Side-chain changes in a minibinder against a Bacteroidota GAF domain-containing protein

Target sequence: MNNSIIEPQLRNYPELISQVNALTDGETNLFANLGNIIACLKFSMNWFWVGLYKVENDELVLFMFQGPHACTRIKKGKGVCGAAWERNKSIVVEDVNQFDGHIACNSASKSEIVLPIKNDLGEVVYILDIDSDKLNDFDGEDEKELQKIVAIIEGLI

Starting binder, 84 residues: QPDSELSPGARAARKAQRQIEAGIYAALRNRVRELMPETTTADTMAWVREQMRLAKYPSVYARLQETLRLAEKKYAREERARLQ

Predicted complex (target, then binder):
């Protein structure tokens, strides 16, 4: 069996981070940068869905994304995204059907990682949401590496 | 002068300088985030104003100016809630 070729989570985060840094260097328009970052994430990692929700008043509103259409509004504390906002912490979900209060925006989604993006005061202003059509597709290494992407976004805001 | 008009050496130096300035601001931002749960918004604003006075680079000053604006908005929200 040639299992040495196929390893879960063998993602080239250094190349992704290098590419994101190169694309955003010298570009001051936030929306241009966010569009490129979301596209980079989607196409470098081939995840089912990658996008942002924007905090607007008391709810999350669908913002830039790559993938199938999704829920347009999510309340604080509801679903994985609303929980990440309320807790002000990233959440790794191994199986979305085992997450209490999961909002099923697309039935193909099986696992999910959600990371808050904060302003300079530490208040959540966006949620980065990444869905996979595979179970257990995200772990603590993904969380650690994606926090570096979040830090880049936070420096652009 | 746009980066595209610079020599390769000058372009590399400008990029390195931008990275240094970004790192300086990131440290100040981290300090703001540490202060916010430990003191009042007004005290955090005072600290940010002092960092603006000390800022060596225009880019760092500009980022601190935006941080102060955010803190002022937060302060106003807190005052409205207190006065209800």
């Amino acid at each position: 069996m040639n299992n040495s070729i196929i390893e879960p989570q063998l993602r080239n985060y250094p190349e992704l981070i290098s590419q994101v840094n190169a694309l955003t260097d010298g570009e001051t328009n936030l929306f241009a940068n966010l569009g490129n970052i979301i596209a980079c994430l989607k196409f470098s990692m081939n995840w089912f869905w990658v996008g942002l929700y924007k905090v607007e008043n008391d709810e999350l509103v669908l913002f830039m994304f790559q993938g199938p259409h999704a829920c347009t509004r999510i309340k604080k504390g509801k679903g994985v995204c609303g929980a990440a906002w309320e807790r002000n912490k990233s959440i790794v979900v191994e199986d979305v059907n085992q997450f209490d209060g999961h909002i099923a925006c697309n039935s193909a989604s099986k696992s999910e990682i959600v990371l808050p993006i904060k302003n300079d005061l530490g208040e959540v202003v966006y949620i980065l949401d990444i869905d996979s059509d595979k179970l257990n597709d995200f772990d603590g290494e993904d969380e650690k590496e994606l926090q570096k992407i979040v830090a880049i976004i936070e420096g652009l805001i | 002068q746009p980066d595209s008009e610079l020599s390769p050496g000058a372009r590399a130096a400008r990029k390195a300088q931008r990275q240094i300035e970004a790192g300086i601001y990131a440290a100040l931002r981290n300090r703001v985030r540490e202060l916010m749960p430990e003191t009042t918004t007004a005290d955090t604003m005072a600290w940010v104003r002092e960092q603006m006075r000390l800022a060596k680079y225009p880019s760092v000053y500009a980022r601190l100016q935006e941080t102060l604006r955010l803190a002022e908005k937060k302060y106003a929200r807190e005052e409205r809630a207190r006065l209800q």

The site centred on the target's Asn119–Glu123 loop, which offered acidic Asp120 and Glu123 on either side of hydrophobic Leu121. It extended to strand residue Lys118, a helix bearing Ala151, Glu154 and Gly155, the terminal Ile157, and Asp25 in a separate loop. The binder approached with its first and third helices. All structures and binding effects described here are computational predictions, not measurements.

Round 1. The binder received glycine in place of Arg33 and lysine in place of Arg63. Arg33, in helix 1, had hydrogen-bonded to the backbone of target Lys118 and Asn119, rested on Gly122 and formed a salt bridge with Glu154. Arg63, in helix 3, had paired with Asp120 and bonded to the backbone of Gly155 and Ile157. The variant was predicted to bind far worse and was dropped. It could not be placed reliably on the target. Glycine has no side chain and lysine lacks arginine's branched array of hydrogen-bond donors, so both networks may have suffered.

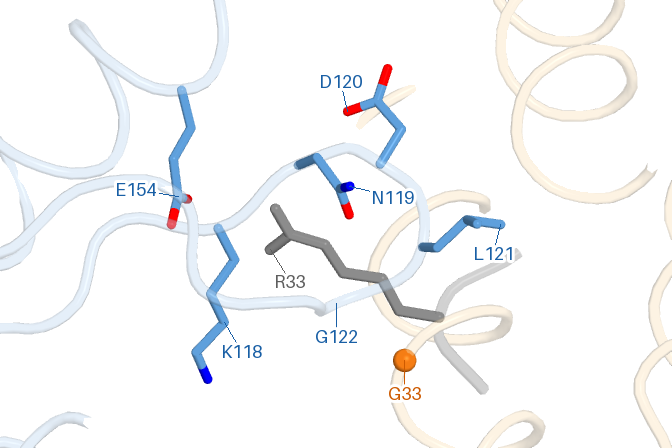
Glycine (orange) in place of binder Arg33 (gray), with target Lys118–Gly122 and Glu154 (blue). Throughout, dashed lines are the polar contacts of just the one model drawn; the text follows the consensus of the predictions, so the two can differ.

Round 2. Leucine went in place of binder Arg29, which lay against target Asp120, and glutamine in place of Arg77, which paired with Glu123. Predicted affinity turned out much lower, and the starting design remained the parent sequence. Leu29 still met Asp120, but Gln77 made no lasting contact and binder Tyr25 no longer packed on Asp120. Removing positive charge beside an acidic loop was a plausible cause.

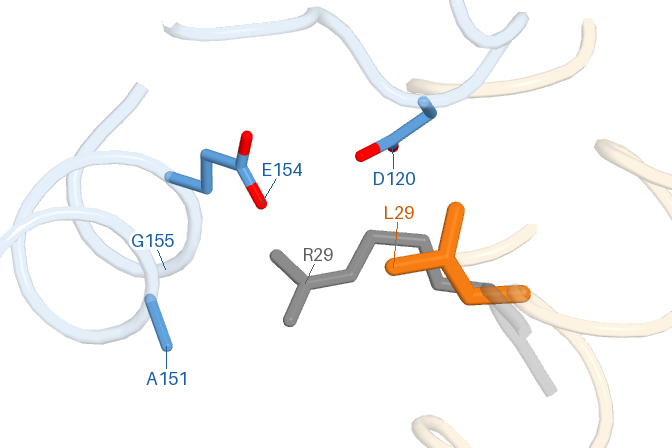
Leucine in place of Arg29, with target Asp120, Ala151, Glu154 and Gly155.

Round 3. The changes were glutamate in place of Pro37, in helix 1, and lysine in place of Glu66, in helix 3. Neither old residue had steadily touched the target. The binder bearing both was modelled to engage more tightly and became the parent sequence. Lys66 hydrogen-bonded to the backbone of target Ile157, while Glu37 stayed out of contact. The charge reversal probably suited the acidic site, although removing a helical proline may also have helped.

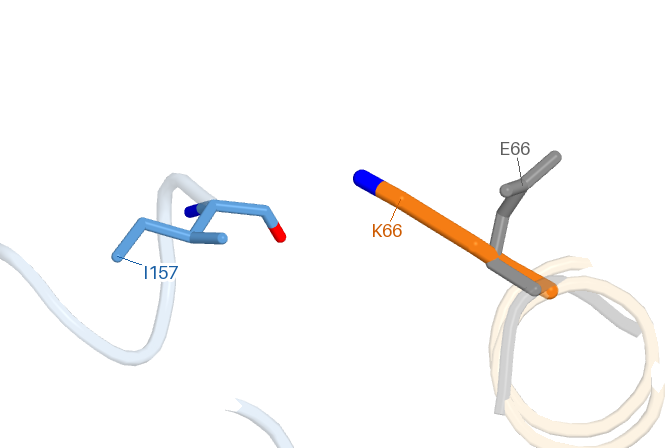
Lysine in place of Glu66, with target Ile157.

Round 4. Asparagine was put in place of binder Lys66, the partner of target Ile157, and valine in place of Ala71, which sat against Leu121. The pair was expected to weaken the complex and was not kept. Asn66 lost the bond, probably for lack of reach. Val71 still met Leu121 and binder Arg33 joined it, but Val32 slipped off Leu121 and Thr67 stopped packing on Asp120, suggesting that added bulk had disturbed the fit.

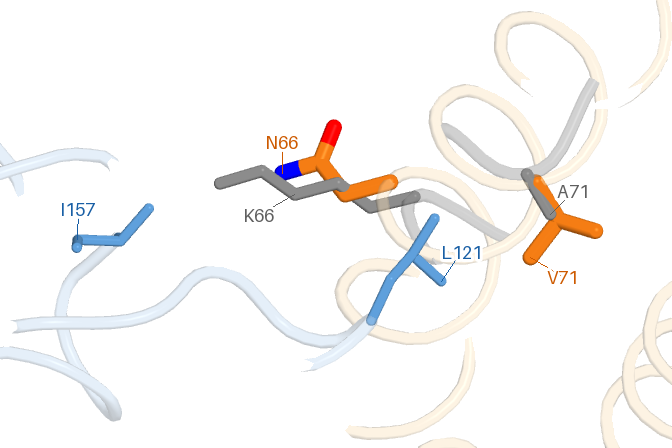
Valine in place of Ala71 and asparagine in place of Lys66, with target Leu121 and Ile157.

Round 5. Glutamate stood in place of binder Arg29 and aspartate in place of Arg63. Both arginines had touched target Asp120, and Arg63 had also held the backbone of Gly155 and Ile157. The computed consequence was greatly weakened binding, and the parent sequence stood. No dependable binding arrangement emerged, presumably because the new carboxylates would repel Asp120 and could not donate hydrogen bonds to backbone carbonyls.

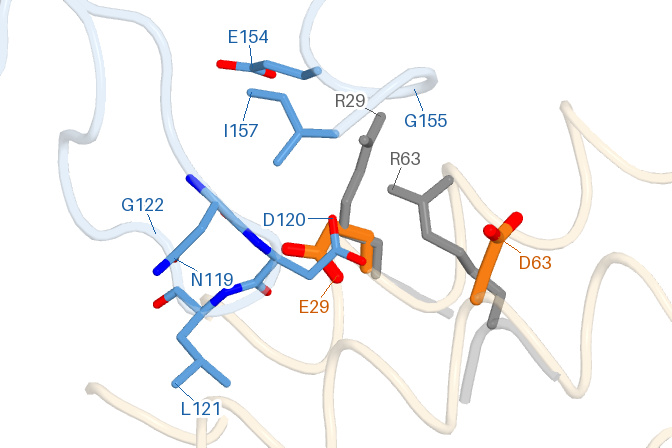
Aspartate in place of Arg63 and glutamate in place of Arg29, overlaid on the parent's pose, with target Asn119–Gly122, Glu154, Gly155 and Ile157.

Round 6. The binder took tyrosine in place of Lys66, which bonded to target Ile157, and valine in place of Ala71, which touched Leu121. According to the prediction, this made it far worse at holding the target, and both changes were discarded. Tyr66 only grazed Asp120 and Ile157, and Val71 only grazed Leu121. Binder Arg29 reached Glu154, but Val32 left Leu121. As round 4 also carried Val71, tyrosine appeared an even poorer substitute for lysine than asparagine.

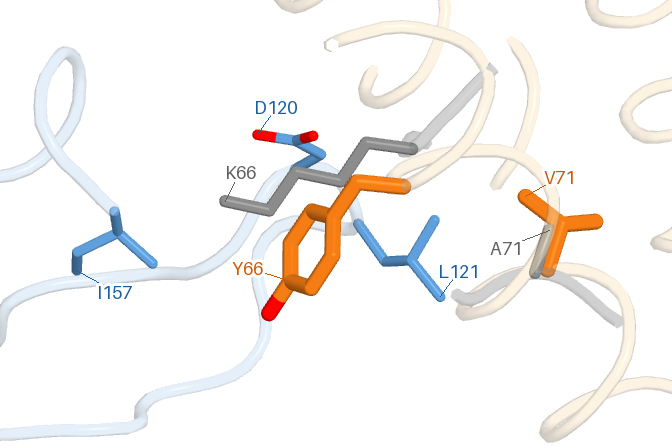
Tyrosine in place of Lys66 and valine in place of Ala71, with target Asp120, Leu121 and Ile157.

Round 7. Valine was set in place of binder Tyr25, which packed and hydrogen-bonded against target Asp120, and isoleucine in place of Arg77, which paired with Glu123. With these changes the model indicated better binding, and the variant became the parent sequence. Neither new residue kept a steady contact, and binder Val32 and Ala71 loosened from Leu121. Arg29, however, now packed on Glu154 and bonded to the backbone of Ala151. Removing the ring one helical turn away may have let it settle there. Since Arg77 proved dispensable here, suspicion for round 2 shifted toward Leu29.

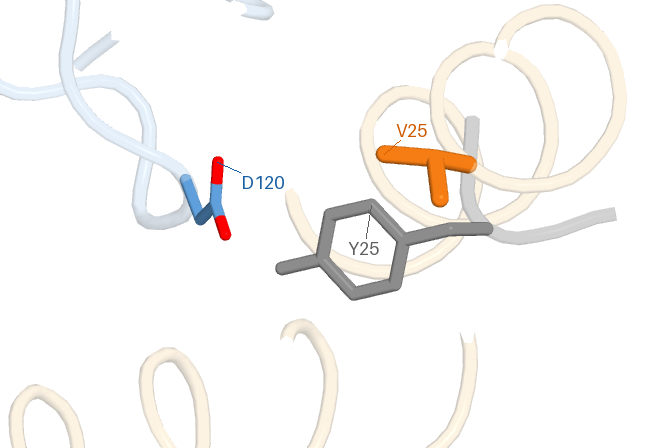
Valine in place of Tyr25, with target Asp120.

Round 8. Phenylalanine went in place of binder Arg18, which paired with target Asp25, and valine in place of Lys74, which lay along Leu121 and paired with Glu123. Computed affinity came out lower, so the parent sequence was retained. Both salt bridges vanished, as did the bond from binder Arg29 to Ala151. Val74 packed on Leu121, and Val32 and Ala71 returned to it, but this hydrophobic contact apparently could not repay the polar losses.

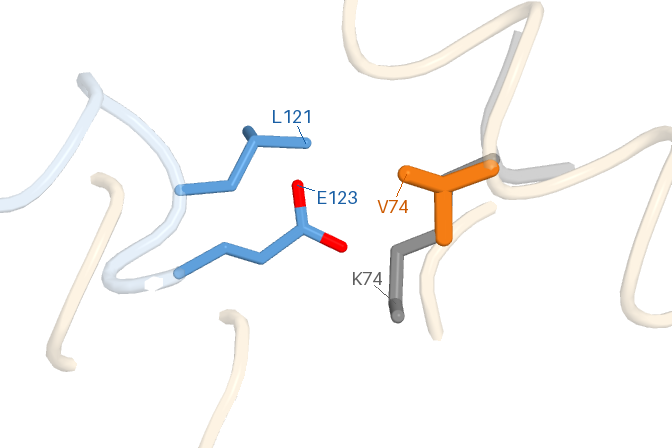
Valine in place of Lys74, with target Leu121 and Glu123.

Round 9. The changes were asparagine in place of binder Arg33 and glutamine in place of Arg63. These arginines had paired with target Glu154 and Asp120, respectively, and bonded to the backbone around Asn119 and Gly155. The binder bearing the amides was predicted to engage far less tightly and was set aside. Asn33 bonded only to the Gly122 backbone and Gln63 only to Asp120. Binder Arg29 swung from Ala151 to the Lys118 backbone and paired with Asp120. Short, neutral donors seemed unable to tie the target's loop and helix together as the arginines had.

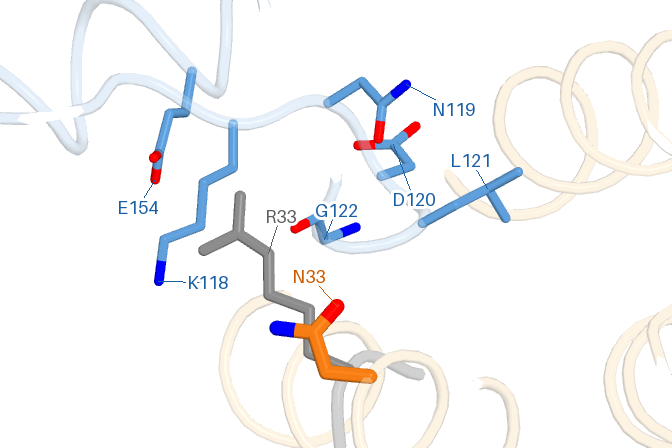
Asparagine in place of Arg33, with target Lys118–Gly122 and Glu154.

Round 10. Glutamine stood in place of binder Arg29, which spanned target Asp120, Glu154 and Ala151, and threonine in place of Ala71, which brushed Leu121. The changes were expected to weaken the complex greatly and went no further. Gln29 hydrogen-bonded to Asp120 and the Glu154 backbone, while Thr71 stayed marginal. The lost charge may have mattered, as may a polar, branched side chain beside Leu121.

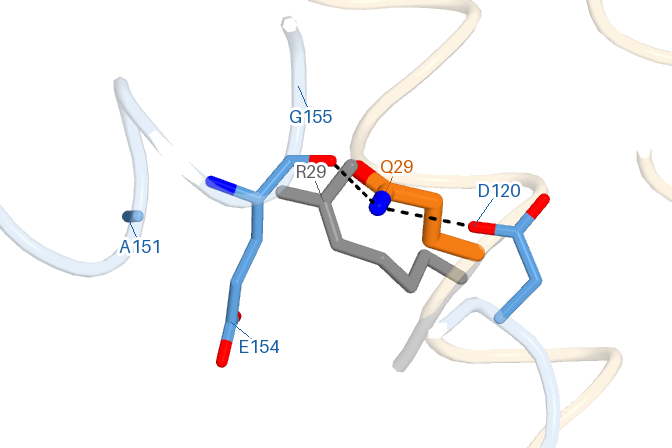
Glutamine in place of Arg29, with target Asp120, Ala151, Glu154 and Gly155.

Round 11. The binder received asparagine in place of Arg29, which lay between target Asp120 and Glu154, and leucine in place of Lys66, which bonded to Ile157. The predicted consequence was much weaker binding, and the parent sequence stayed. The model found no trustworthy placement. Each change shortened a side chain and removed a positive charge, and leucine has no side-chain donor, so either could have been responsible.

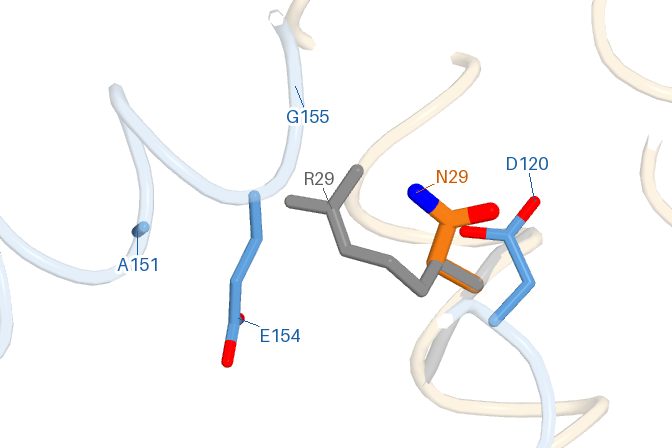
Asparagine in place of Arg29, overlaid on the parent's pose, with target Asp120, Ala151, Glu154 and Gly155.

Round 12. Isoleucine was put in place of binder Val32, which skimmed target Asp120 and Leu121, and phenylalanine in place of Trp47, a helix 2 residue without steady target contact. By the prediction, the binder was about as good as before at holding the target, and the parent sequence was kept. The new residues remained just as peripheral, which probably explained the tolerance. Binder Ala71 regained Leu121 and Arg29 lost its Ala151 bond, suggesting that this bond was not essential.

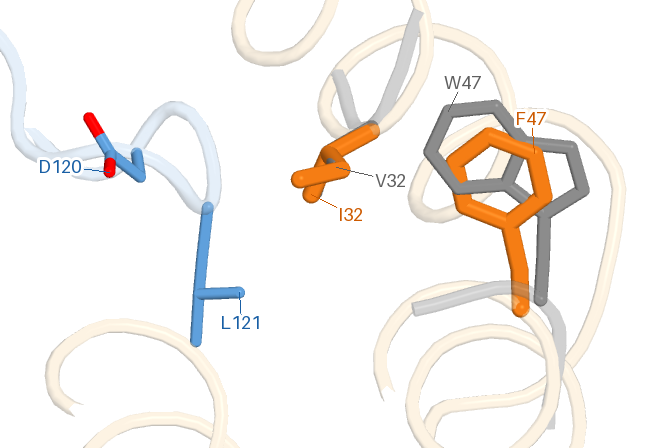
Isoleucine in place of Val32 and phenylalanine in place of Trp47, with target Asp120 and Leu121.

Round 13. Tyrosine went in place of binder Arg33, which linked the target's loop to Glu154, and alanine in place of Leu70, which packed on Asn119 and Leu121. The variant was computed to bind far worse and was dropped. Tyr33 lay broadly on the loop and bonded to the Asn119 backbone, but could form no salt bridge with Glu154. Ala70 kept only Leu121. Binder Arg18 lost Asp25, while Arg29 traded its Ala151 bond for pairing with Asp120. Aromatic packing apparently did not make up for the missing charge and the smaller residue at position 70.

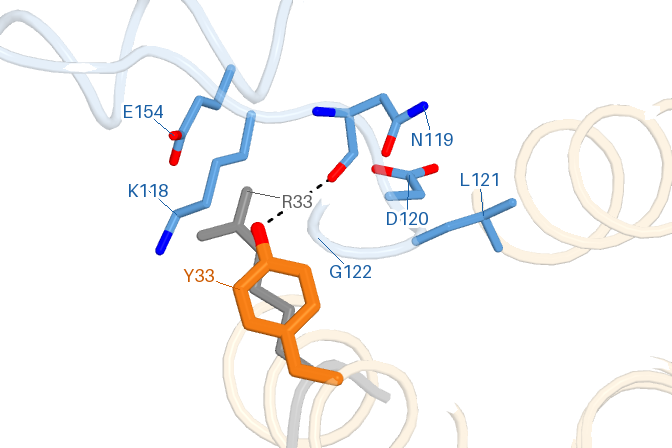
Tyrosine in place of Arg33, with target Lys118–Gly122 and Glu154.

Round 14. The binder took isoleucine in place of Val32, at the edge of target Asp120 and Leu121, and valine in place of Thr67, which packed and hydrogen-bonded against Asp120. Predicted affinity turned out essentially unchanged, leaving the parent sequence in place. Ile32 again made only glancing contact, and Val67, shaped much like threonine, kept the packing without the bond. Binder Arg29 left Ala151 to pair with Asp120, perhaps compensating for the lost hydroxyl.

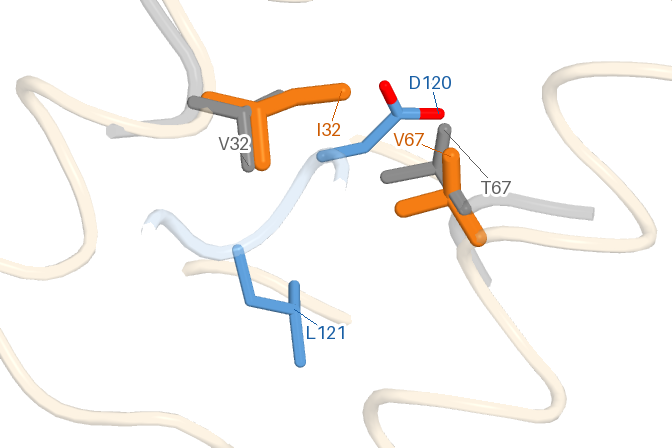
Valine in place of Thr67 and isoleucine in place of Val32, with target Asp120 and Leu121.

Round 15. Glutamine was set in place of both binder Arg18, the partner of target Asp25, and Arg29, which touched Asp120, Glu154 and Ala151. The binder bearing them was modelled to engage less tightly and was not adopted. Gln18 lost contact, though binder Lys15 took over the salt bridge, and Gln29 held only Asp120. The decline was milder than in round 10, hinting that Thr71 had added to that earlier loss.

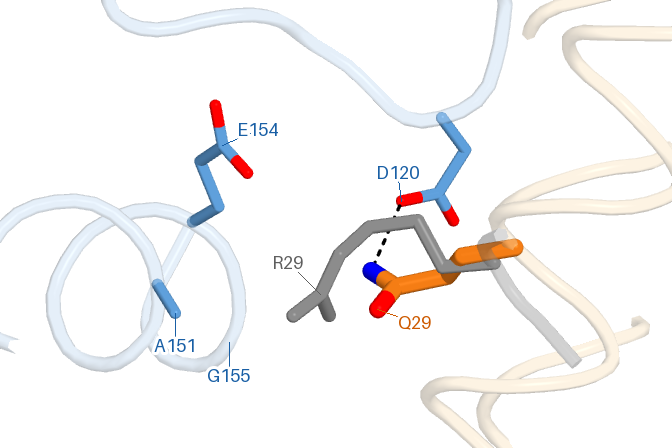
Glutamine in place of Arg29, with target Asp120, Ala151, Glu154 and Gly155.

Round 16. Leucine stood in place of binder Ala71, which brushed target Leu121, and alanine in place of Ile77, which had no steady contact. These changes were expected to weaken the complex and were not retained. Leu71 packed on Leu121, but binder Met36 lost its contact there and Arg29 released Ala151. The larger residue may have displaced existing packing, although an effect of Ala77 could not be excluded.

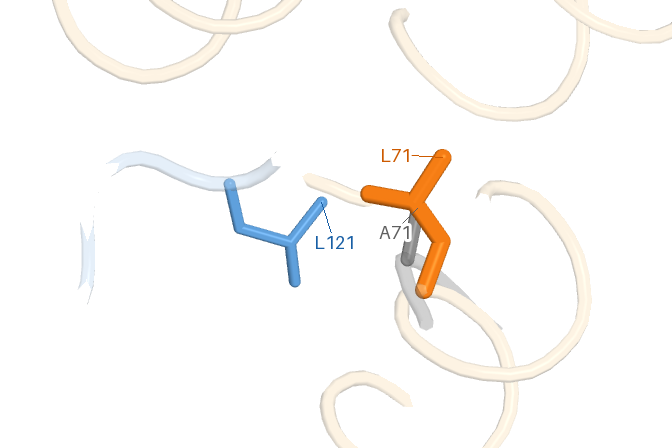
Leucine in place of Ala71, with target Leu121.

The best design was that of round 7, carrying Val25, Glu37, Lys66 and Ile77. It was predicted to bind far better than the starting binder, with a confidently modelled interface.

Final sequence: QPDSELSPGARAARKAQRQIEAGIVAALRNRVRELMEETTTADTMAWVREQMRLAKYPSVYARLQKTLRLAEKKYAIEERARLQ

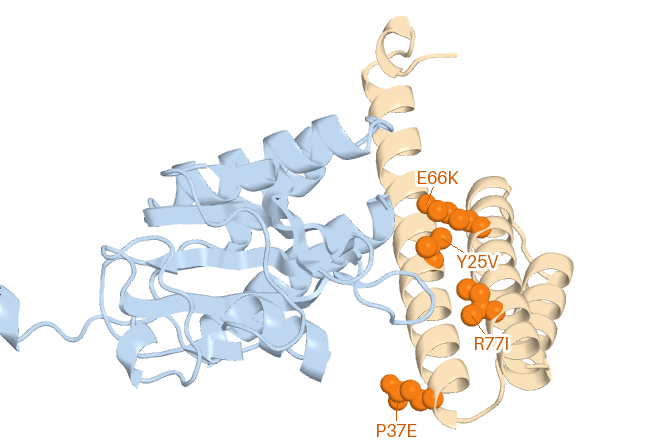
The final complex, with the target pale blue, the binder pale orange and side chains that differ from the start as orange spheres.

The predictions favored long, positively charged binder side chains that could reach both the target's carboxylates and its exposed backbone. Arg29, Arg33 and Arg63 converged on the region of Asp120 and Glu154, with Lys66 holding Ile157, Arg18 pairing with Asp25 and Lys74 with Glu123. Around target Leu121, they favored packing from binder Met36, Leu70 and the stem of Lys74, with a small alanine at position 71. Position 32 accepted isoleucine and position 67 valine, while Tyr25 and Arg77 could be given up together.

The changes to avoid were neutral or acidic replacements for the central arginines or Lys66, loss of the outer salt bridges from Arg18 and Lys74, and extra bulk at position 71. Because changes always came in pairs, these preferences remained inferences, firmest where different replacements at one position pointed the same way.